# Tuning a minibinder against an AlkB family dioxygenase

Our target is a bacterial alpha-ketoglutarate-dependent dioxygenase of the AlkB family, or possibly one domain of it. The site consists mostly of beta strands rich in hydrophobic side chains, bordered by more polar loops.

Here is the target: VFNSCLLNLYSDGLEGMAWHSDDEKELGRNTVIASVSFGATRKFAFKHKRTGEKRELMLSHGQLIVMRGETQSHWLHAVMKSAKIREPRVNLTFRTILQAEM

And here is our starting binder, 94 residues long: MAKLKIEEIPYKEGESVYSVNLKELLKAVKEDFPDKYKEVKKIIKNLYKLYKKMLKTGTKDPKYYAKPIKILMKGVALLVKLADKYYEDFKKSQ

The two are predicted to dock like this:
């Protein structure tokens, strides 16, 4: 059950999202994050916090991504910039915000 | 179950990340869960409609989209529930 939606609009490939994780305390341990992408295909990169292992998913138009469990505690993620991308992208991220403090 | 292309980050240490295409999910749901097809189609249509509205307005300010976002929170939860069934089947075949 989601109660939050984060909206992002990237005008072109010069905009991106730096390495981070959604490990905020209000999200809890076993949260589900669902993200829906539209528009330009963008690279969604993952980097493991401990090993440095890198993985990628391509976020094409109409792609649904589901992240579960302790993914946020073990991986950083980013939306990679690319000067070749000239079309916009919209991303909708659905989350469940729990108690801020436990 | 119908074939659905799933991309994943390999499962490690209690984690999972996977992706599916919404149009492909709709086709799979039509075959495997026909009683959910019309509902899923409407949810996906509403997601596209929100996307197009954001392009038209040029803003990510959520106050412009409050009503559709509220409706979509339930809808996206159903999409995830159905996608999970395909992901579980995908994992069994690995």
């Amino acid at each position: 059950v989601f109660n939050s939606c984060l909206l992002n609009l990237y005008s072109d490939g010069l905009e991106g999202m730096a390495w981070h994780s959604d490990d905020e305390k209000e999200l809890g341990r076993n949260t589900v994050i669902a993200s829906v992408s539209f528009g330009a295909t963008r690279k969604f990169a993952f980097k493991h916090k401990r090993t440095g292992e890198k993985r990628e998913l391509m976020l094409s138009h109409g792609q649904l991504i589901v992240m579960r469990g302790e993914t946020q505690s073990h991986w950083l993620h980013a939306v990679m910039k690319s000067a070749k991308i000239r079309e916009p992208r919209v991303n909708l991220t659905f989350r469940t915000i729990l108690q801020a403090e436990m | 179950m119908a074939k659905l292309k799933i991309e994943e980050i390999p499962y490690k240490e209690g984690e999972s990340v996977y992706s599916v295409n919404l149009k492909e999910l709709l086709k799979a749901v039509k075959e495997d869960f026909p009683d959910k097809y019309k509902e899923v189609k409407k949810i996906i249509k509403n997601l596209y409609k929100l996307y197009k509205k954001m392009l038209k307005t040029g803003t990510k300010d959520p106050k412009y989209y409050a009503k559709p976002i509220k409706i979509l929170m339930k809808g996206v939860a159903l999409l995830v529930k159905l996608a999970d069934k395909y992901y579980e089947d995908f994992k069994k075949s690995q």

The binder's second strand pairs with the target's backbone along L64, V66 and R68, while two of its helices cover the target's F2, L7, F38 and F94. All structures and binding effects here are computed predictions, not laboratory measurements.

We compare each variant with the parent, meaning the best design so far. Mutations always refer to the binder.

## E13W and G58L

We begin in the loops, where E13 grazes the target's E70 and G58 its L9. Mutating both leaves predicted stability unchanged. The tryptophan reaches the target's H48 and H74, while the leucine stays peripheral. Added contact evidently need not bring a gain, and we keep the starting design.

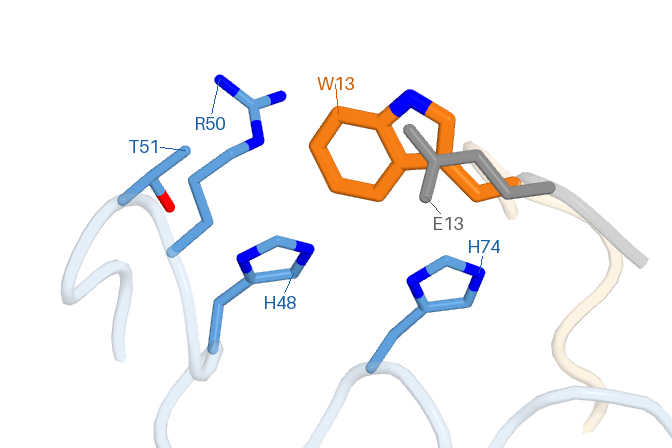
E13W near the target's H48, R50 and H74, with the old side chain gray, the new one orange and target residues blue. Here and below, any dashes link polar atoms that lie close in one sampled model; some don't hold up in repeat predictions, and the text doesn't count them.

## E8V, S16Q and L22Y

E8 skims the target's L57, S16 makes backbone hydrogen bonds to its R68 and T71, and L22 rests on its G62 and L64. The complex is predicted to be about as stable as before. Valine finds no lasting partner, and tyrosine trades the target's L64 for V36 and F38. The backbone bonds at binder positions 16 and 22 survive, which may explain the tolerance.

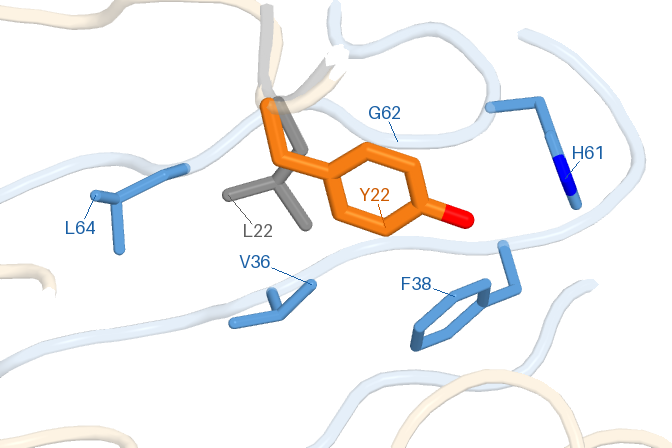
L22Y beside the target's V36, F38, G62 and L64.

## Y11M, Y48K and M73K

Y11 has no steady partner, Y48 lies against the target's F38 and H61, and M73 covers its F2, N3, S4 and F94. Together these mutations are predicted to stabilize the complex, and the variant becomes our parent.

M11 now settles against the target's F46 and W75. K48 keeps only the target's F38, and K73 preserves methionine's contacts while adding a hydrogen bond to the target's N3 backbone. Flexible methionine suits aromatic surfaces, so M11 is a plausible contributor, though we cannot separate the three.

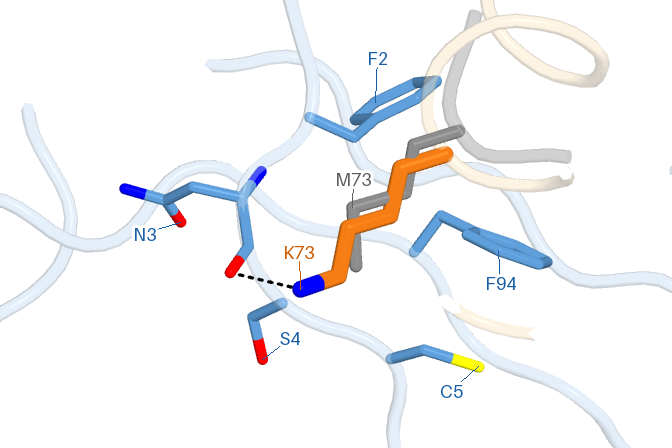
M73K among the target's F2, N3, S4 and F94.

## L22N, K48L and K60T

L22 contacts the target's G62 and L64, K48 its F38, and the loop residue K60 its L7. We see no real shift in predicted stability. Asparagine gives up the target's L64 for another hydrogen bond to G62, leucine stays on its F38, and threonine spreads across its L7, N8 and L9. Gains and losses may cancel, and the parent stays.

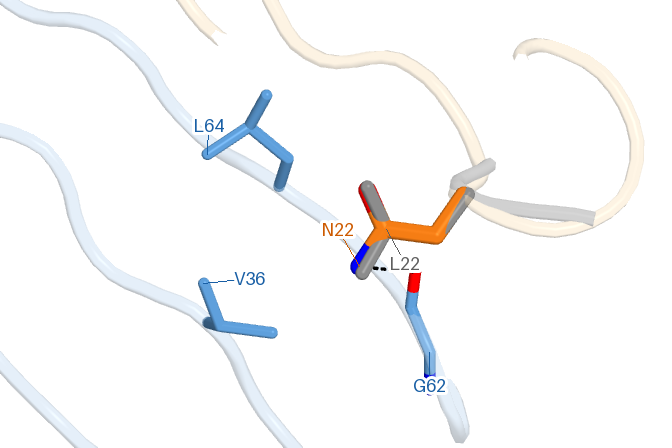
L22N with the target's V36, G62 and L64.

## M54K and L72Y

In the helices, M54 touches the target's L7 and V90, and L72 its F94. This pair is predicted neither to stabilize nor to destabilize the complex. Both replacements keep those partners, and lysine adds the target's L9. Its long carbon chain can probably stand in for methionine.

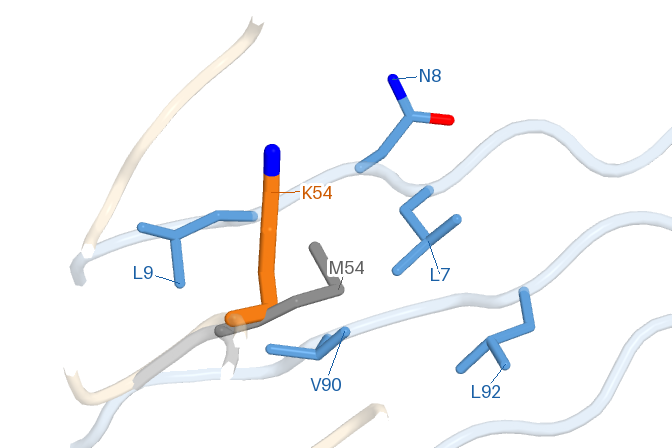
M54K near the target's L7, L9 and V90.

## Y65W and A83L

On the third helix, Y65 leans on the target's L7, and A83 scarcely reaches its L64. Enlarging both makes little difference to predicted stability. Tryptophan stays on the target's L7 and leucine now meets its L64, so there appears to be room for bulk here, but little reward.

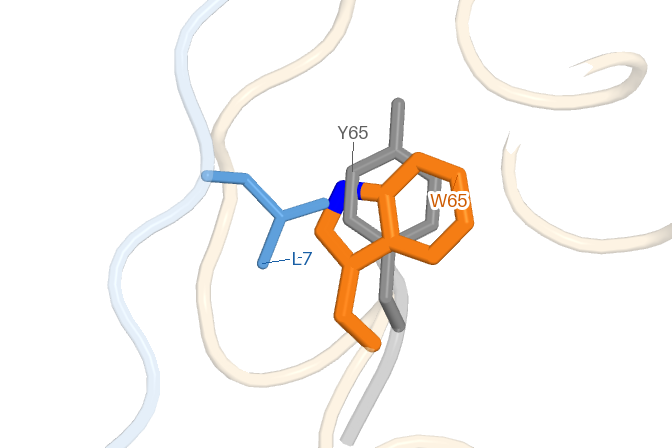
Y65W next to the target's L7.

## Y18E and K73E

Y18 pairs with the target's V66 through the backbone and also rests against it. K73 covers the target's F2, N3, S4 and F94. The two glutamates are predicted to destabilize the complex, so we leave them behind.

E18 keeps the backbone pairing and forms a salt bridge with the target's R68, but loses the packing on V66. E73 hydrogen-bonds to the target's S4 backbone instead of N3. A short, charged side chain may cover either hydrophobic patch poorly.

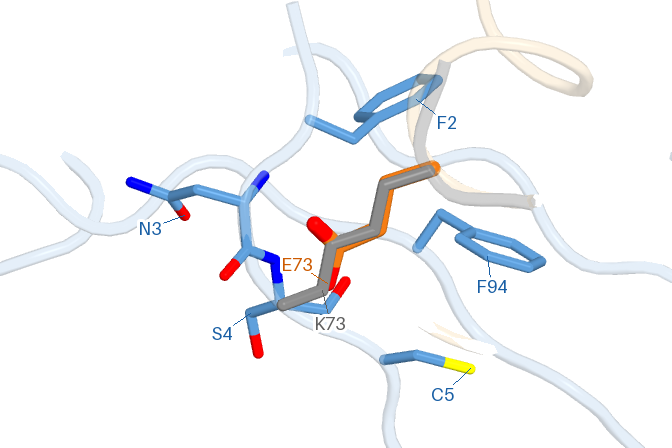
K73E beside the target's F2, N3, S4 and F94.

## E15A and K60T

E15, at the start of the second strand, touches the target's E70 and T71 and hydrogen-bonds to its H74 and W75. K60 sits on the target's L7. The prediction is that this variant stabilizes the complex, and we carry both mutations forward.

Alanine keeps only the target's T71, while threonine spans its L7, N8 and L9. Notice the binder's unmutated E13: it now hydrogen-bonds to the target's H48, forms a salt bridge with R50 and lies against H74. Trimming one glutamate may let its neighbor settle in. K60T appeared earlier without a gain, which hints at E15A, but different companions prevent a clean comparison.

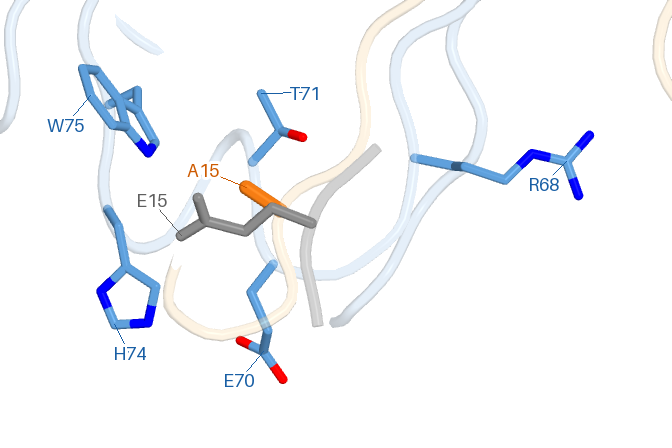
E15A with the target's E70, T71, H74 and W75.

## S19A, Y65M and K73F

S19 hydrogen-bonds to the target's Q63 and touches I65, Y65 meets its L7, and K73 bonds to its N3 backbone beside F2 and F94. Predicted stability holds level. All three replacements keep their packing partners, while the side-chain hydrogen bonds at binder positions 19 and 73 disappear, suggesting that neither is essential.

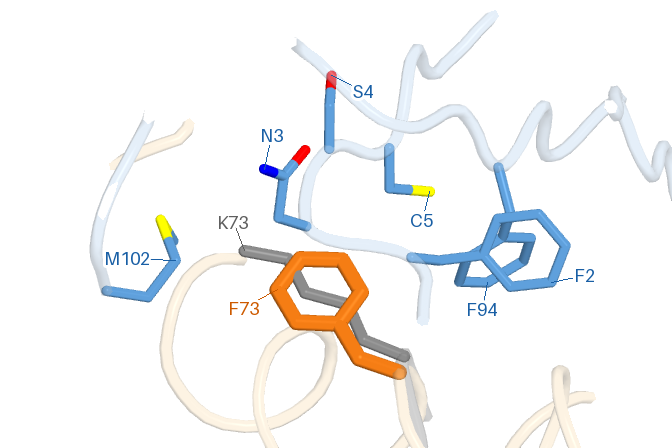
K73F among the target's F2, N3, S4 and F94.

## E13L, L22F and L55Y

E13 engages the target's H48, R50 and H74, L22 its G62 and L64, and L55 its P88. This combination is predicted to destabilize the complex and is dropped.

Both aromatic residues gain contacts, phenylalanine with the target's V36 and F38, and tyrosine with its L9, V90 and P88 backbone. L13, however, keeps only the target's H74. Losing glutamate's salt bridge and hydrogen bond is a likely cost. When E13W was tolerated, that parent had neither to lose.

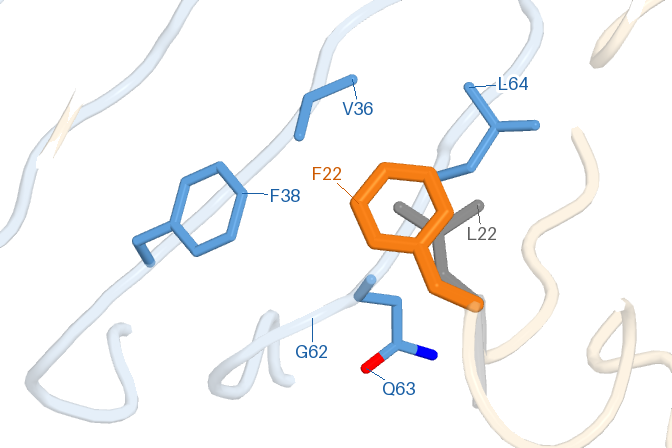
L22F near the target's V36, F38, G62 and L64.

## V17M and T60S

V17, on the pairing strand, nestles among the target's F46, I65, M67 and T71, while T60 spans its L7, N8 and L9. Here the predicted destabilization is large, and the parent stays. Methionine loses the target's T71, serine loses its L9, and the binder's V20 loses a backbone hydrogen bond to the target's Q63. A longer side chain at position 17 may fit poorly and disturb the strand, though T60S could contribute.

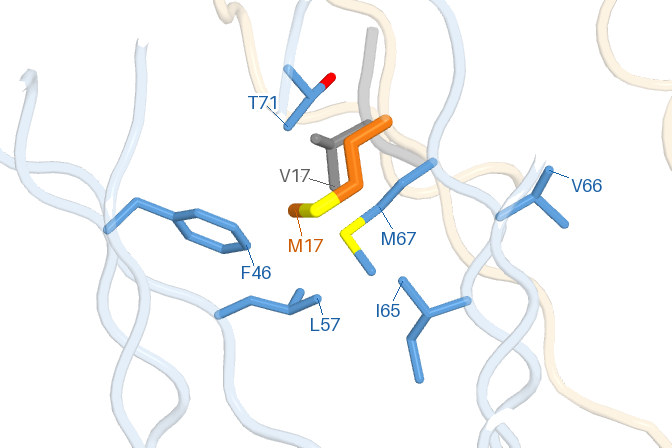
V17M amid the target's F46, I65, M67 and T71.

## V17K, P62L and A77R

V17 occupies that same pocket, P62 brushes the target's L7, and A77 touches its F2. These mutations are predicted to destabilize the complex severely, so none is kept.

Leucine gains firmer contact with the target's L7 and arginine adds its V1, but lysine loses its I65 and T71. Backbone hydrogen bonds from the binder's G14 and S16 to the target's E70 and T71 also vanish. A long, charged residue in a hydrophobic pocket probably unsettles this end of the strand.

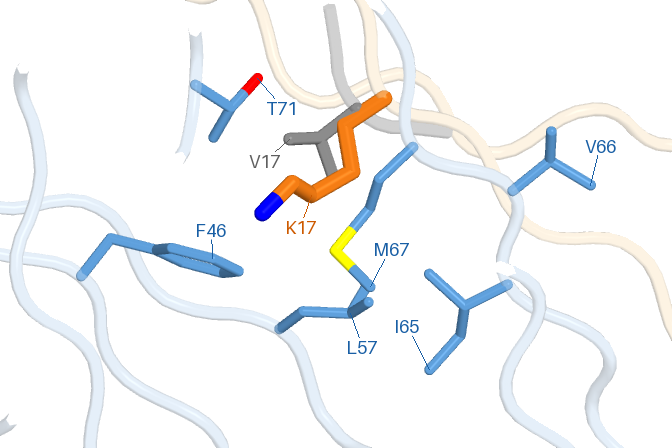
V17K with the target's F46, I65, M67 and T71.

## L55G and K73M

L55 rests on the target's P88, and K73 bonds to its N3 backbone. The variant matches the parent in predicted stability. Glycine has no lasting contact, and methionine retains lysine's packing without the hydrogen bond. Both lost interactions look dispensable, which makes M73K a less likely source of the earlier gain.

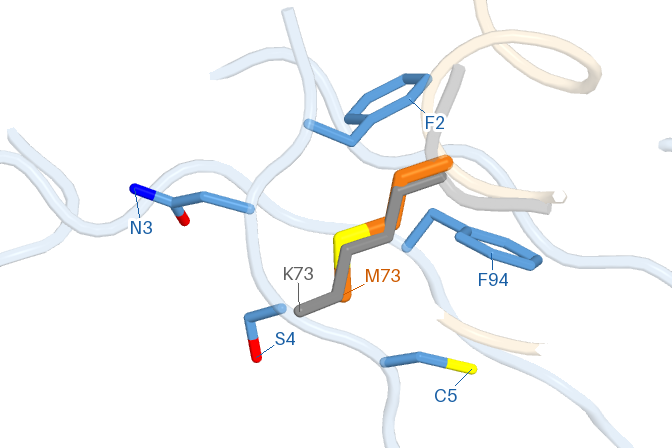
K73M beside the target's F2, N3, S4 and F94.

## E7F, S19T and P62S

E7 lightly touches the target's M58 and Q63, S19 contacts its Q63 and I65, and P62 grazes its L7. No appreciable change in stability is predicted. Phenylalanine finds the target's L57, threonine preserves the hydrogen bond to its Q63, and serine remains marginal. These changes seem too peripheral or conservative to matter much.

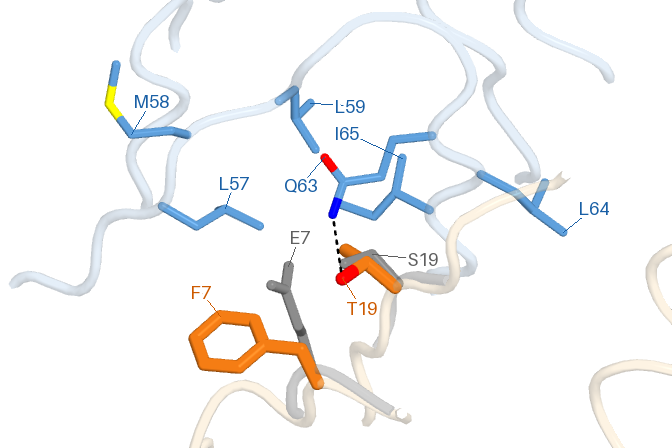
S19T and E7F near the target's L57, M58, Q63 and I65.

## I9W and E13K

I9, on the first strand, fits against the target's F46, R55 and L57, and E13 holds its H48, R50 and H74. The pair is predicted to destabilize the complex greatly, and we discard it.

Tryptophan keeps the target's L57 and bonds to its E56 backbone, but leaves F46 and R55. Lysine only skims the target's E70 and H74. Excess bulk at binder position 9 and a reversed charge near the target's R50 could both be responsible.

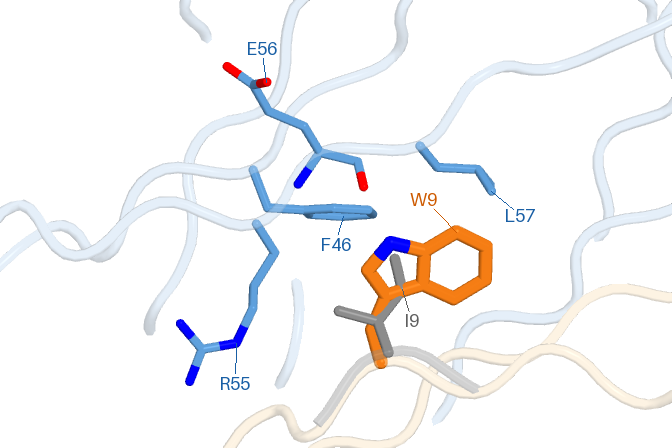
I9W with the target's F46, R55, E56 and L57.

## L22Y and L72M

L22 lies on the target's G62 and L64, and L72 on its F94. Predicted stability is essentially the parent's. Tyrosine again exchanges the target's L64 for V36 and F38 while keeping its backbone bond, and methionine stays on the target's F94. One hydrophobic contact seems to serve as well as another here.

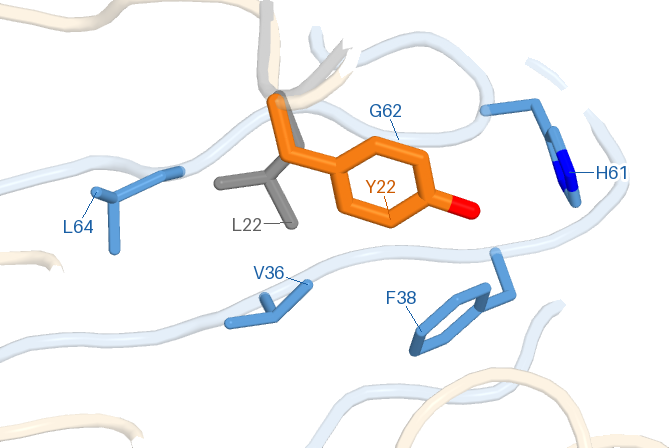
L22Y among the target's V36, F38, G62 and L64.

## A15G and G58L

A15 touches the target's T71, while G58 hardly reaches its L9. This variant is predicted to destabilize the complex and is set aside.

Leucine remains marginal. G15 makes only glancing contacts, and the binder's G14 loses its backbone bond to the target's E70. Since G58L was tolerated earlier, suspicion falls on A15G: removing the methyl group sacrifices packing and probably makes the strand too flexible.

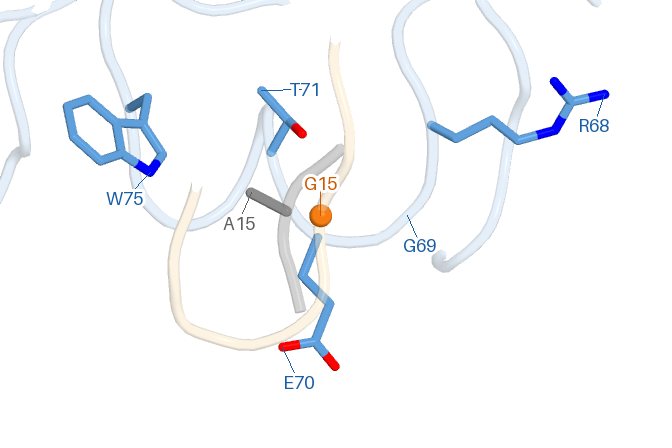
A15G near the target's R68, G69, E70 and T71.

## K12R and V17T

K12 forms a salt bridge with the target's E53, and V17 sits among its F46, I65, M67 and T71. The predicted effect on stability is neutral. Arginine keeps the bridge, although it approaches the target's positive R50 and R55. Threonine retains the hydrophobic partners and hydrogen-bonds to the target's T71. It shares valine's size and branching, which may be what methionine and lysine lack.

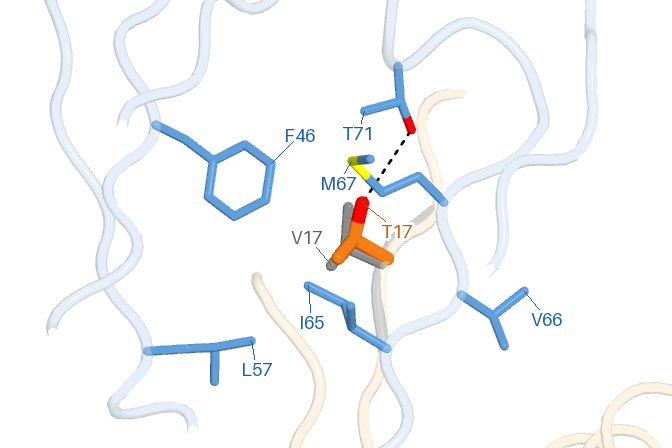
V17T amid the target's F46, I65, M67 and T71.

## I9L and K73M

I9 contacts the target's F46, R55 and L57, and K73 its F2, N3, S4 and F94. The complex is predicted to remain about equally stable, so the parent stands. Both replacements keep those partners, and leucine adds the target's E56. Unlike tryptophan, a similarly sized aliphatic residue appears to preserve the fit.

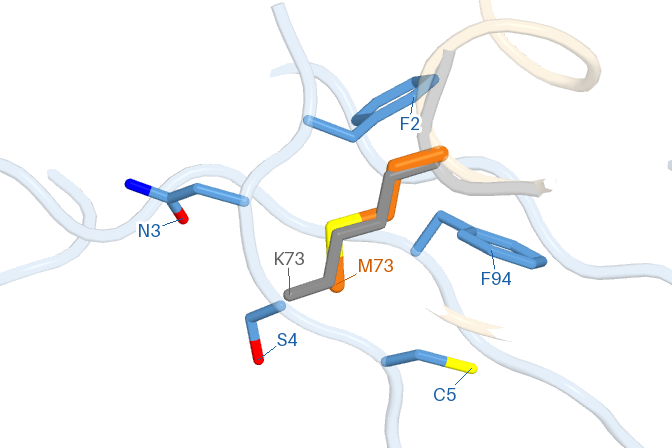
K73M with the target's F2, N3, S4 and F94.

## Y11M, E15A, Y48K, K60T and M73K together

Our best design carries these five mutations, which together are predicted to stabilize the complex greatly relative to the start. Its interface is modelled with confidence.

Here is its sequence: MAKLKIEEIPMKEGASVYSVNLKELLKAVKEDFPDKYKEVKKIIKNLKKLYKKMLKTGTTDPKYYAKPIKILKKGVALLVKLADKYYEDFKKSQ

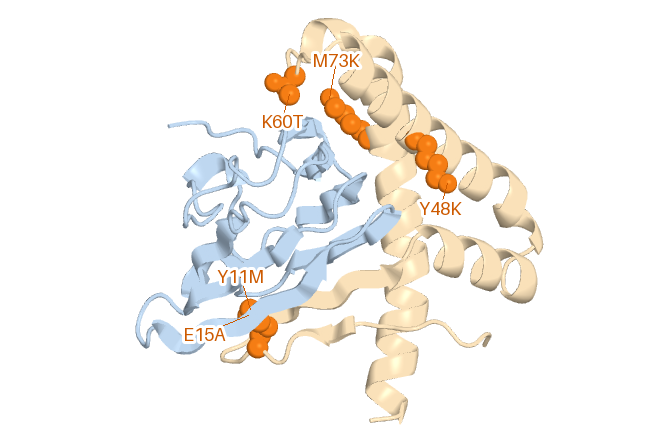
The whole final complex, with the target pale blue, the binder pale orange and side chains that differ from the start as orange spheres.

## What this target wants from a binder

The predictions favor a binder whose backbone, from G14 to L22, pairs with the target's edge between G62 and E70. Because mutations came in groups, individual preferences are inferences. Binder position 17 appears to need a compact, branched residue, valine or threonine. Alanine suits position 15, retaining contact with the target's T71 while perhaps leaving room for the binder's E13 to reach the target's H48 and R50.

Beside that strand, the predictions favor isoleucine or leucine at binder position 9 and probably methionine at 11, covering the target's F46 and W75 between them. Across the sheet, the binder's L47, Y51, I69, V76 and V80 supply hydrophobic cover, though none was varied. Binder positions 22, 54, 65 and 72 accept alternatives, and 73 accommodates methionine, lysine or phenylalanine, all of which offer substantial nonpolar surface.

On the binder, the predictions argue against long side chains at 17, glycine at 15, tryptophan at 9, glutamates at 18 and 73 together, and replacing E13 once it has polar partners. Above all, they favor side chains sized to keep the paired strand seated.